Researcher: The surface this binder covers is an exposed strand, the loops around it and a short, tyrosine-rich helix. It belongs to AF_1993, an uncharacterized protein from Archaeoglobus fulgidus.

The target sequence is: NYYYEANYDKELVAYDEGVFNDRVHFTSELLGPGTYRIIAGGTGIVEDIEIIDRSGNVVAKHEDTTNLLYGSSNSFVVRVNYAPPNPGEEYEATIEIYRYVEK

The starting minibinder, 93 residues long, is: SKVRITIKIEADSPEEAKKLLQEILKFALELARKLGITVRYRIKIEDGTIEIEIFVEAEDPEVAREFAKKIEQLAREIADQMGVKVEITIEVE

Folding the sequences together gives this model.
Amino acid sequence: NYYYEANYDKELVAYDEGVFNDRVHFTSELLGPGTYRIIAGGTGIVEDIEIIDRSGNVVAKHEDTTNLLYGSSNSFVVRVNYAPPNPGEEYEATIEIYRYVEK
Amino acid sequence: SKVRITIKIEADSPEEAKKLLQEILKFALELARKLGITVRYRIKIEDGTIEIEIFVEAEDPEVAREFAKKIEQLAREIADQMGVKVEITIEVE
Repeated sequence: NYYYEANYDKELVAYDEGVFNDRVHFTSELLGPGTYRIIAGGTGIVEDIEIIDRSGNVVAKHEDTTNLLYGSSNSFVVRVNYAPPNPGEEYEATIEIYRYVEK
Repeated sequence: SKVRITIKIEADSPEEAKKLLQEILKFALELARKLGITVRYRIKIEDGTIEIEIFVEAEDPEVAREFAKKIEQLAREIADQMGVKVEITIEVE
């Protein structure tokens, strides 16, 4: 975690937040090659963080973390899926995506 | 063809683990560029260990396997030179 923080500058490339009561997703713009930190949060359930290639195919799905350190030698899109903690319950959803650039 | 390379790094210090991780990624990205293939990776940092999963997809399965073997060879050589313990798994999917 702090390994990348200590050696690289972080550039925020996406941020969003909102209040919802149903399932929603966040889909990023096409991100260029590189190493990224994807942080999904809020008071709801983060179901997964999906990696989508340039052709629109889901090439990875991460259900085991809300703070993903991920990279690619090619462009990709990040999609995060959220759900309410209980049916119909209001919740906050947040997303931050940082790109690491070498100092 | 899809290949997954998992490298678990157990080092005495974060600096040693960081160095090995950086060397592996640098080599993997350069080799991928030379071979014209896409690599993806996930880095996990847990309680004194660093794990990197490298995912390779290539049209030619022999290219994917060659990539994986070269990464493994490099990782083991550098780990031995540094006195760092690694566990490496290669899975063909």

How do the two fit together?

Modeller: All structures and binding effects here are computed, not measured, and may be mistaken. The binder's second strand pairs with the target's exposed strand, with backbone hydrogen bonds from binder Val39, Tyr41 and Ile43 to target Ser73, Gly71 and Leu69, respectively. On the binder's first helix, Lys18, Leu21 and Gln22 rest against target Tyr3. Each variant is compared with the parent sequence, meaning the best design so far.

Researcher: Does Q22E/E53L tend to improve or spoil binding?

Modeller: It tends to improve predicted binding slightly, and this variant becomes the parent sequence. Binder Gln22 lies against target Tyr3, whereas Glu22 meets target Tyr8 and hydrogen bonds to it. A carboxylate is a good partner for a tyrosine hydroxyl, which may account for the gain. Position 53, on the binder's third strand, makes no lasting target contact as either residue, but the two substitutions arrive together, so neither can take the credit.

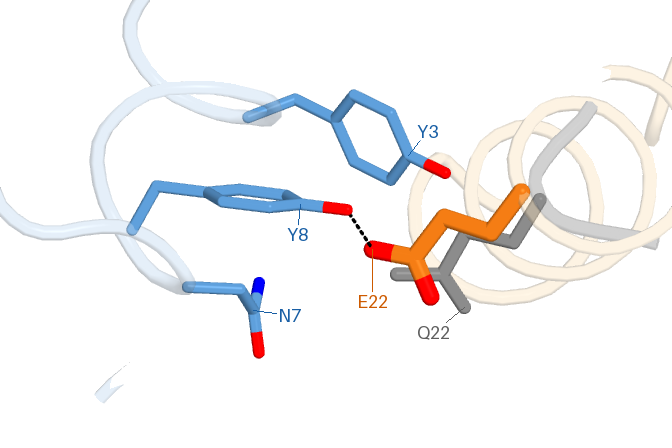
Q22E is shown with the old side chain in gray, the new one in orange, and target Tyr3, Asn7 and Tyr8 in blue. Throughout, dashed lines are the polar contacts of just the one model drawn; the description keeps to bonds found in a majority of the models.

Researcher: How does L25M/L53E fare against the parent sequence?

Modeller: It fares worse in the prediction and is dropped. Neither binder position 25, in the first helix, nor 53 engages the target before or after. Elsewhere, binder Glu22 stops packing against target Tyr8, and binder Leu29 against target Ser73. Methionine may alter how the helix sits, but those losses need not be what causes the decline.

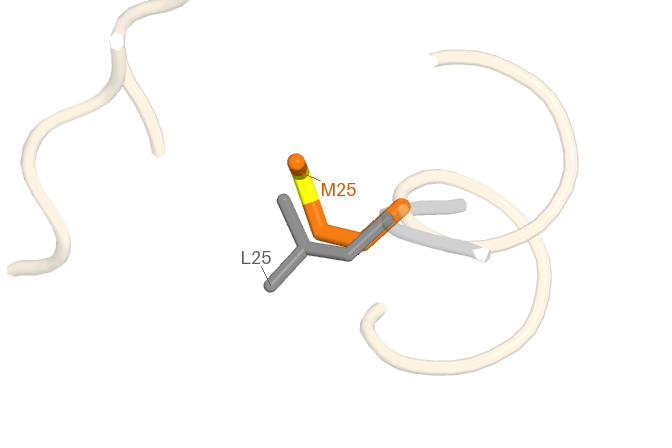
L25M is shown, with no target residue near enough to draw.

Researcher: Should I expect K18R/L53E to boost binding?

Modeller: Yes, a slight boost is predicted, and both substitutions are carried forward. Binder Lys18 touches target Tyr3 and Asn7, with a backbone hydrogen bond to Tyr3. Arg18 lies against Tyr4 and Asn7 instead. Its flat guanidinium group can suit an aromatic neighbour, though any advantage is uncertain. Binder Glu53 returns without contacting the target, which suggests that L25M is the likelier liability in the previous variant.

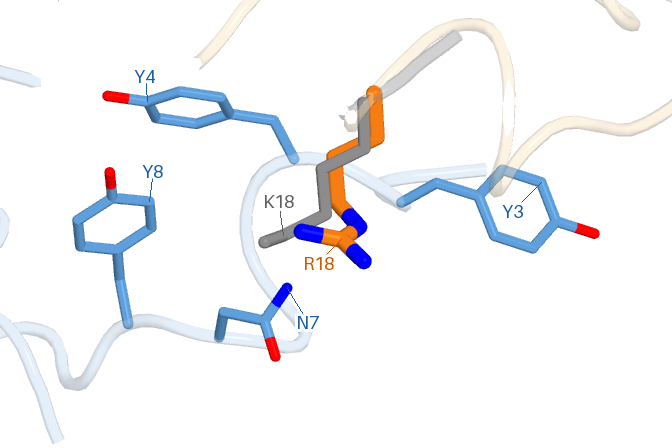
K18R is shown beside target Tyr3, Tyr4, Asn7 and Tyr8.

Researcher: Does R18K/I54L improve recognition of the target?

Modeller: No, modelled recognition is essentially unaffected, so the parent sequence stays. Back as lysine, binder residue 18 keeps target Asn7 but gives up Tyr4. Position 54, on the binder's third strand, stays out of the interface. The contact between arginine and Tyr4 seems to be worth little by itself.

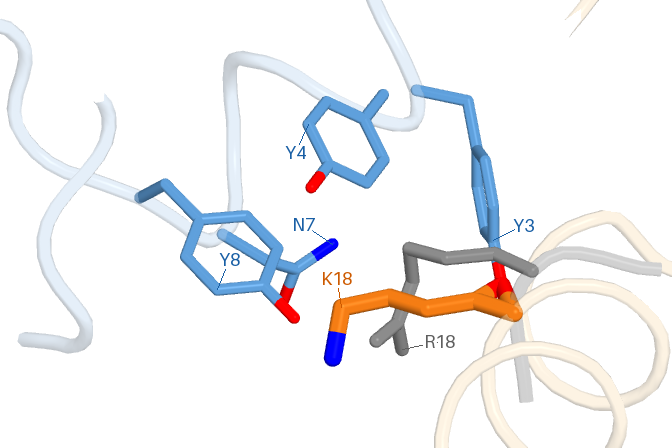
R18K is shown with target Tyr3, Tyr4, Asn7 and Tyr8.

Researcher: If we make R18K/V56I, do we lose affinity?

Modeller: No, predicted affinity holds about level, and the parent sequence is retained. Binder Lys18 trades target Tyr4 for Tyr3 while keeping Asn7, and binder Leu21 also leaves Tyr4. Neither valine nor isoleucine at 56, on the third strand, has a stable target partner. The tyrosine patch appears to accept more than one arrangement.

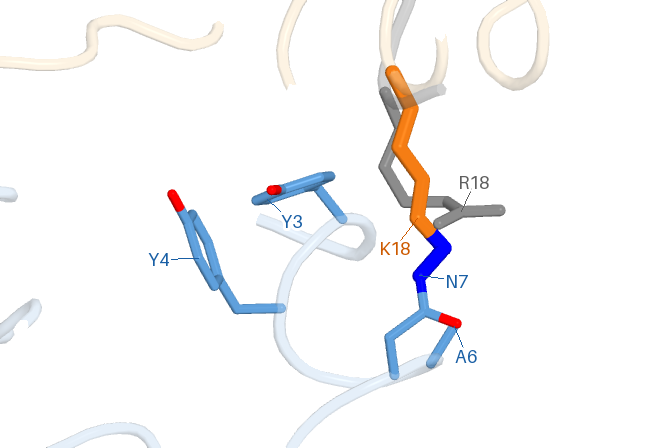
R18K is shown near target Tyr3, Tyr4, Ala6 and Asn7.

Researcher: Might R18K/E57I bind more poorly?

Modeller: Yes, poorer binding is expected, and the variant is set aside. Binder Lys18 touches target Tyr3, Asn7 and Tyr8, where arginine touches Tyr4 and Asn7. Since R18K is tolerated in the other pairings, suspicion falls on E57I. That third-strand position has no persistent target contact either way, so the contacts do not explain the decline.

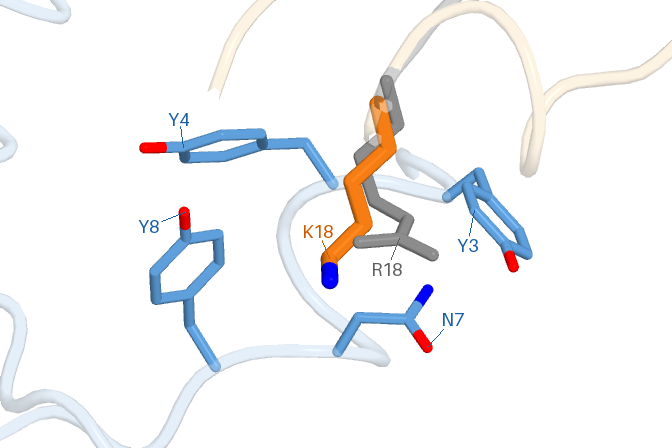
R18K is shown alongside target Tyr3, Tyr4, Asn7 and Tyr8.

Researcher: Would R18K/T38R improve binding or spoil it?

Modeller: It is predicted to spoil it severely, so neither substitution is kept. Binder Lys18 sits against target Tyr3 and Asn7 and hydrogen bonds to Asn7, as in the starting design. On the binder's second strand, Thr38 both touches and hydrogen bonds to Asn74, in a target loop. Arg38 touches it without the bond. T38R is the likely culprit, perhaps because a long, positively charged side chain is poorly accommodated at this end of the strand pairing.

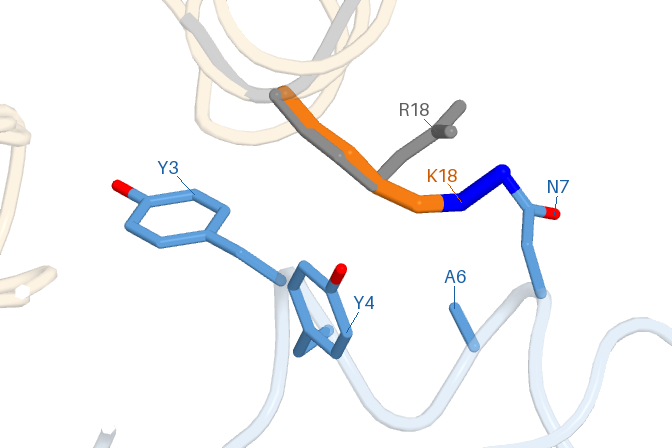
R18K is shown with target Tyr3, Tyr4, Ala6 and Asn7.

Researcher: How does R18L/K19R compare with the parent sequence?

Modeller: It fares about equally in the prediction and is not adopted. Binder Leu18 adds target Tyr3 to the Tyr4 and Asn7 contacts, while its helix neighbour at 19 stays off the target. Binder Arg40 gains hydrogen bonds to target Tyr70 and the backbone of Val59, and binder Leu21 loses target Tyr4. Position 18 apparently needs no positive charge.

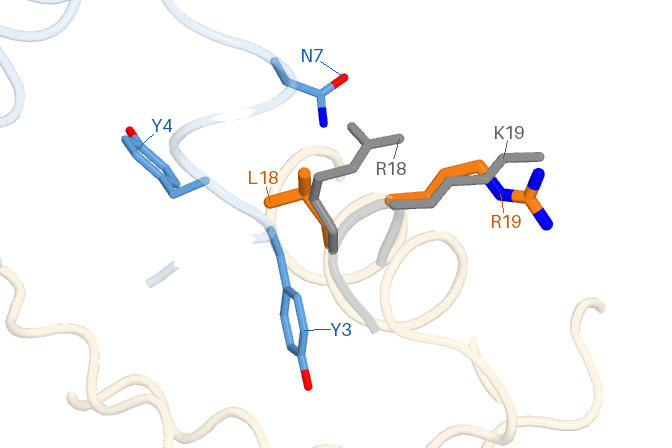
R18L/K19R is shown beside target Tyr3, Tyr4 and Asn7.

Researcher: Should I expect a boost from R18F/K19R/T38M/V39I/I50F?

Modeller: Yes, better binding is predicted, and this variant becomes the parent sequence. Binder Phe18 covers target Tyr3 as well as Tyr4 and Asn7. On the binder's third strand, Phe50 reaches Tyr3, where Ile50 has no regular contact. Aromatic rings offer broad nonpolar faces to tyrosines, so this is a plausible source of the gain.

Binder Met38 stays against target Asn74 without threonine's hydrogen bond, so that bond appears dispensable. Binder Ile39 preserves the backbone bonds to target Ser73, and Arg19 remains outside the interface. Binder Arg40 gains a hydrogen bond to target Tyr70 and binder Tyr41 one to the backbone of target Gly34, while binder Leu21 leaves Tyr4. With all these substitutions made together, none can be singled out.

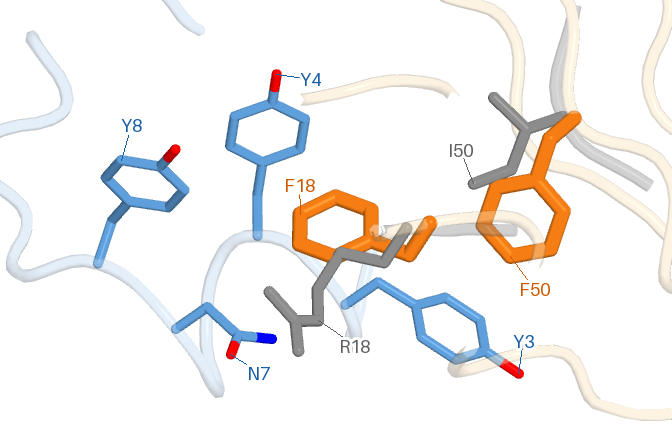
R18F/I50F is shown with target Tyr3, Tyr4, Asn7 and Tyr8.

Researcher: Does E10T/M38F confer better recognition?

Modeller: No, computed recognition is about the same, and the parent sequence stands. Binder Phe38 rests on target Asn74 as methionine does, and position 10, on the binder's first strand, has no target partner in either form. A salt bridge appears between binder Lys44 and target Asp64 without a net benefit.

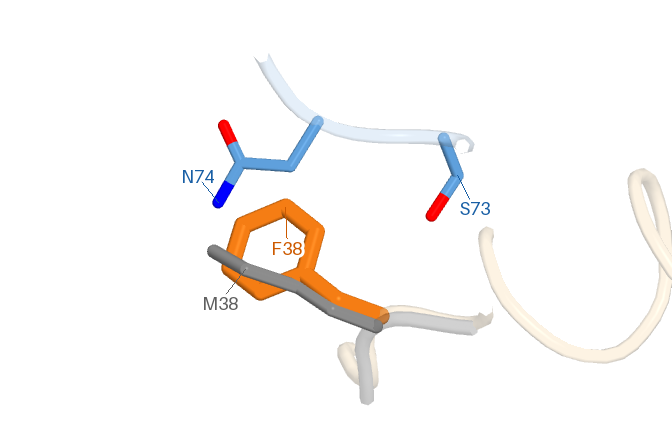
M38F is shown beside target Ser73 and Asn74.

Researcher: Do we lose affinity with K26R?

Modeller: No, affinity is predicted to be kept, with no gain to carry forward. Neither lysine nor arginine at this position in the binder's first helix holds on to the target, and the charge is conserved, which fits a neutral result.

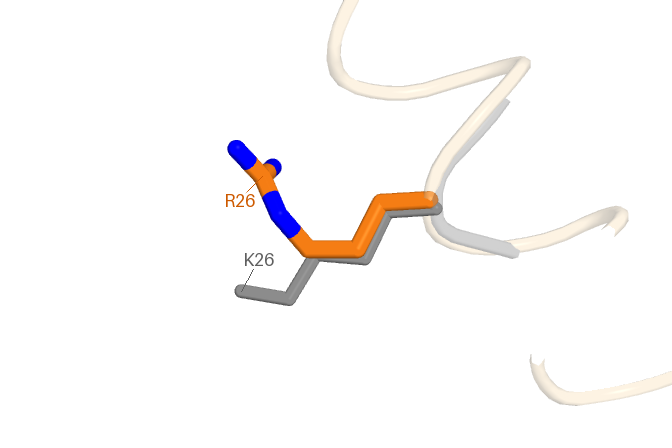
K26R is shown, with no target residue close enough to appear.

Researcher: Might M38F/R65E be expected to bind more poorly?

Modeller: No, similar binding is expected, and the parent sequence is unchanged. Binder Phe38 again takes over methionine's contact with target Asn74, and position 65, in the binder's second helix, is off the interface with either charge. Binder Arg42 gains a hydrogen bond to target His62, while binder Glu22, Leu29 and Ile45 lose their packing against target Tyr8, Ser73 and Tyr4, respectively. The first two losses also accompany L25M/L53E, so they alone probably do not explain that variant's decline.

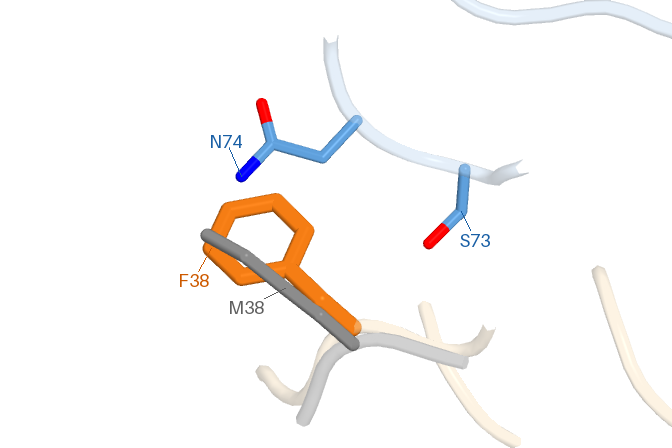
M38F is shown with target Ser73 and Asn74.

Researcher: Does K26R/R33Y/M38I tend to improve or spoil binding?

Modeller: It seems to do neither in the prediction, and it is not taken forward. Binder Ile38 maintains the contact with target Asn74, while first-helix positions 26 and 33 have no consistent target contact before or after. Binder Arg40 loses its hydrogen bond to target Tyr70 at no evident cost.

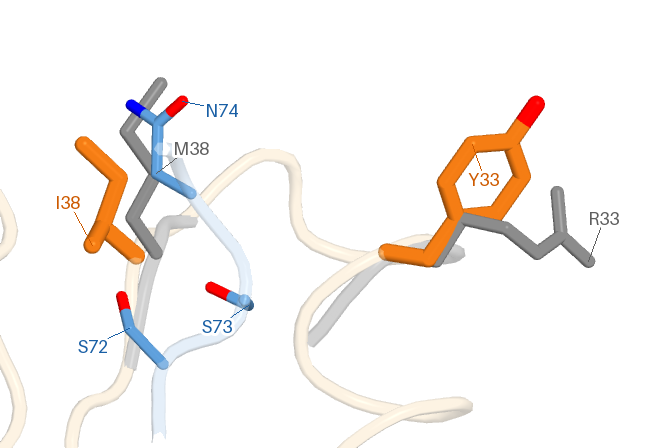
M38I/R33Y is shown with target Ser72, Ser73 and Asn74.

Researcher: And how does K26R/M38F/E46Y fare?

Modeller: It is predicted to fare about equally, so the parent sequence remains. Binder Phe38 touches target Ser73 in addition to Asn74, but positions 26 and 46, the latter on the binder's second strand, remain uninvolved. Covering more of this target loop brings no apparent reward.

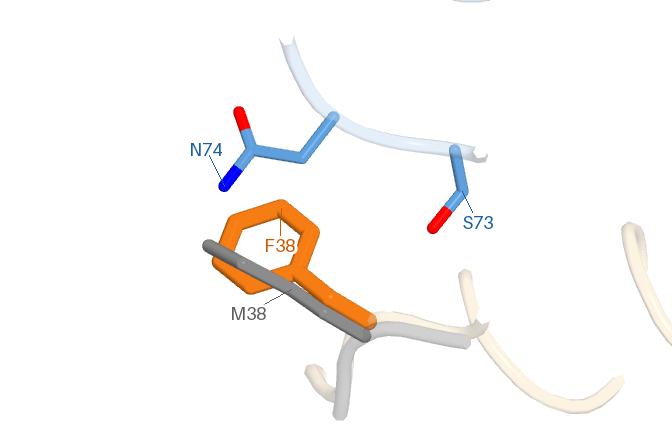
M38F is shown near target Ser73 and Asn74.

Researcher: Which design is best overall?

Modeller: It is the one carrying K18F/K19R/Q22E/T38M/V39I/I50F relative to the start. It is predicted to bind far better than the starting design, and its interface is modelled with confidence.

Its sequence is: SKVRITIKIEADSPEEAFRLLEEILKFALELARKLGIMIRYRIKIEDGTFEIEIFVEAEDPEVAREFAKKIEQLAREIADQMGVKVEITIEVE

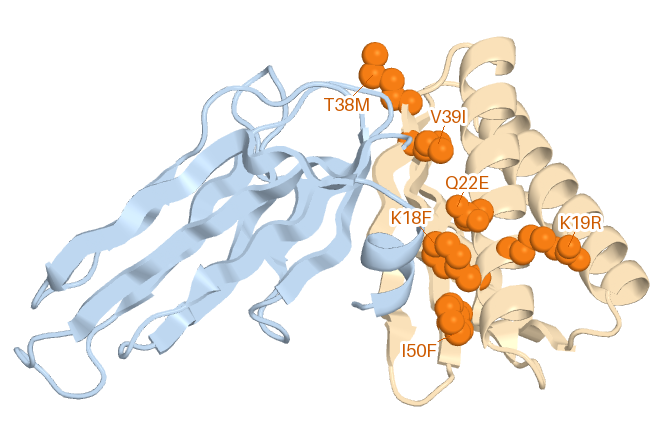
The whole final complex is shown with the target in pale blue, the binder in pale orange, and side chains that differ from the start as orange spheres.

Researcher: What does this target want from a binder?

Modeller: The predictions favor a paired strand with an aromatic patch beside it. Binder Ile39, Tyr41 and Ile43 supply the backbone pairing. Along that strand, Arg40 meets target Val59 and Tyr70, Tyr41 hydrogen bonds to target Thr35, Arg42 forms a salt bridge with target Asp64, and Ile43 and Ile45 give target Tyr4 nonpolar neighbours. Apart from 39, these positions are never varied, so their preferences are inferred from contacts alone.

Against the target's helix, the favored combination has phenylalanines at binder 18 and 50 around target Tyr3, and glutamate at 22 to hydrogen bond with target Tyr8, though each arrives with other substitutions. At binder 38, uncharged methionine, phenylalanine and isoleucine serve about equally, while arginine is the clearest thing to avoid. Most substitutions outside the interface appear to change little, but L25M and E57I each accompany weaker predicted binding and are best left out.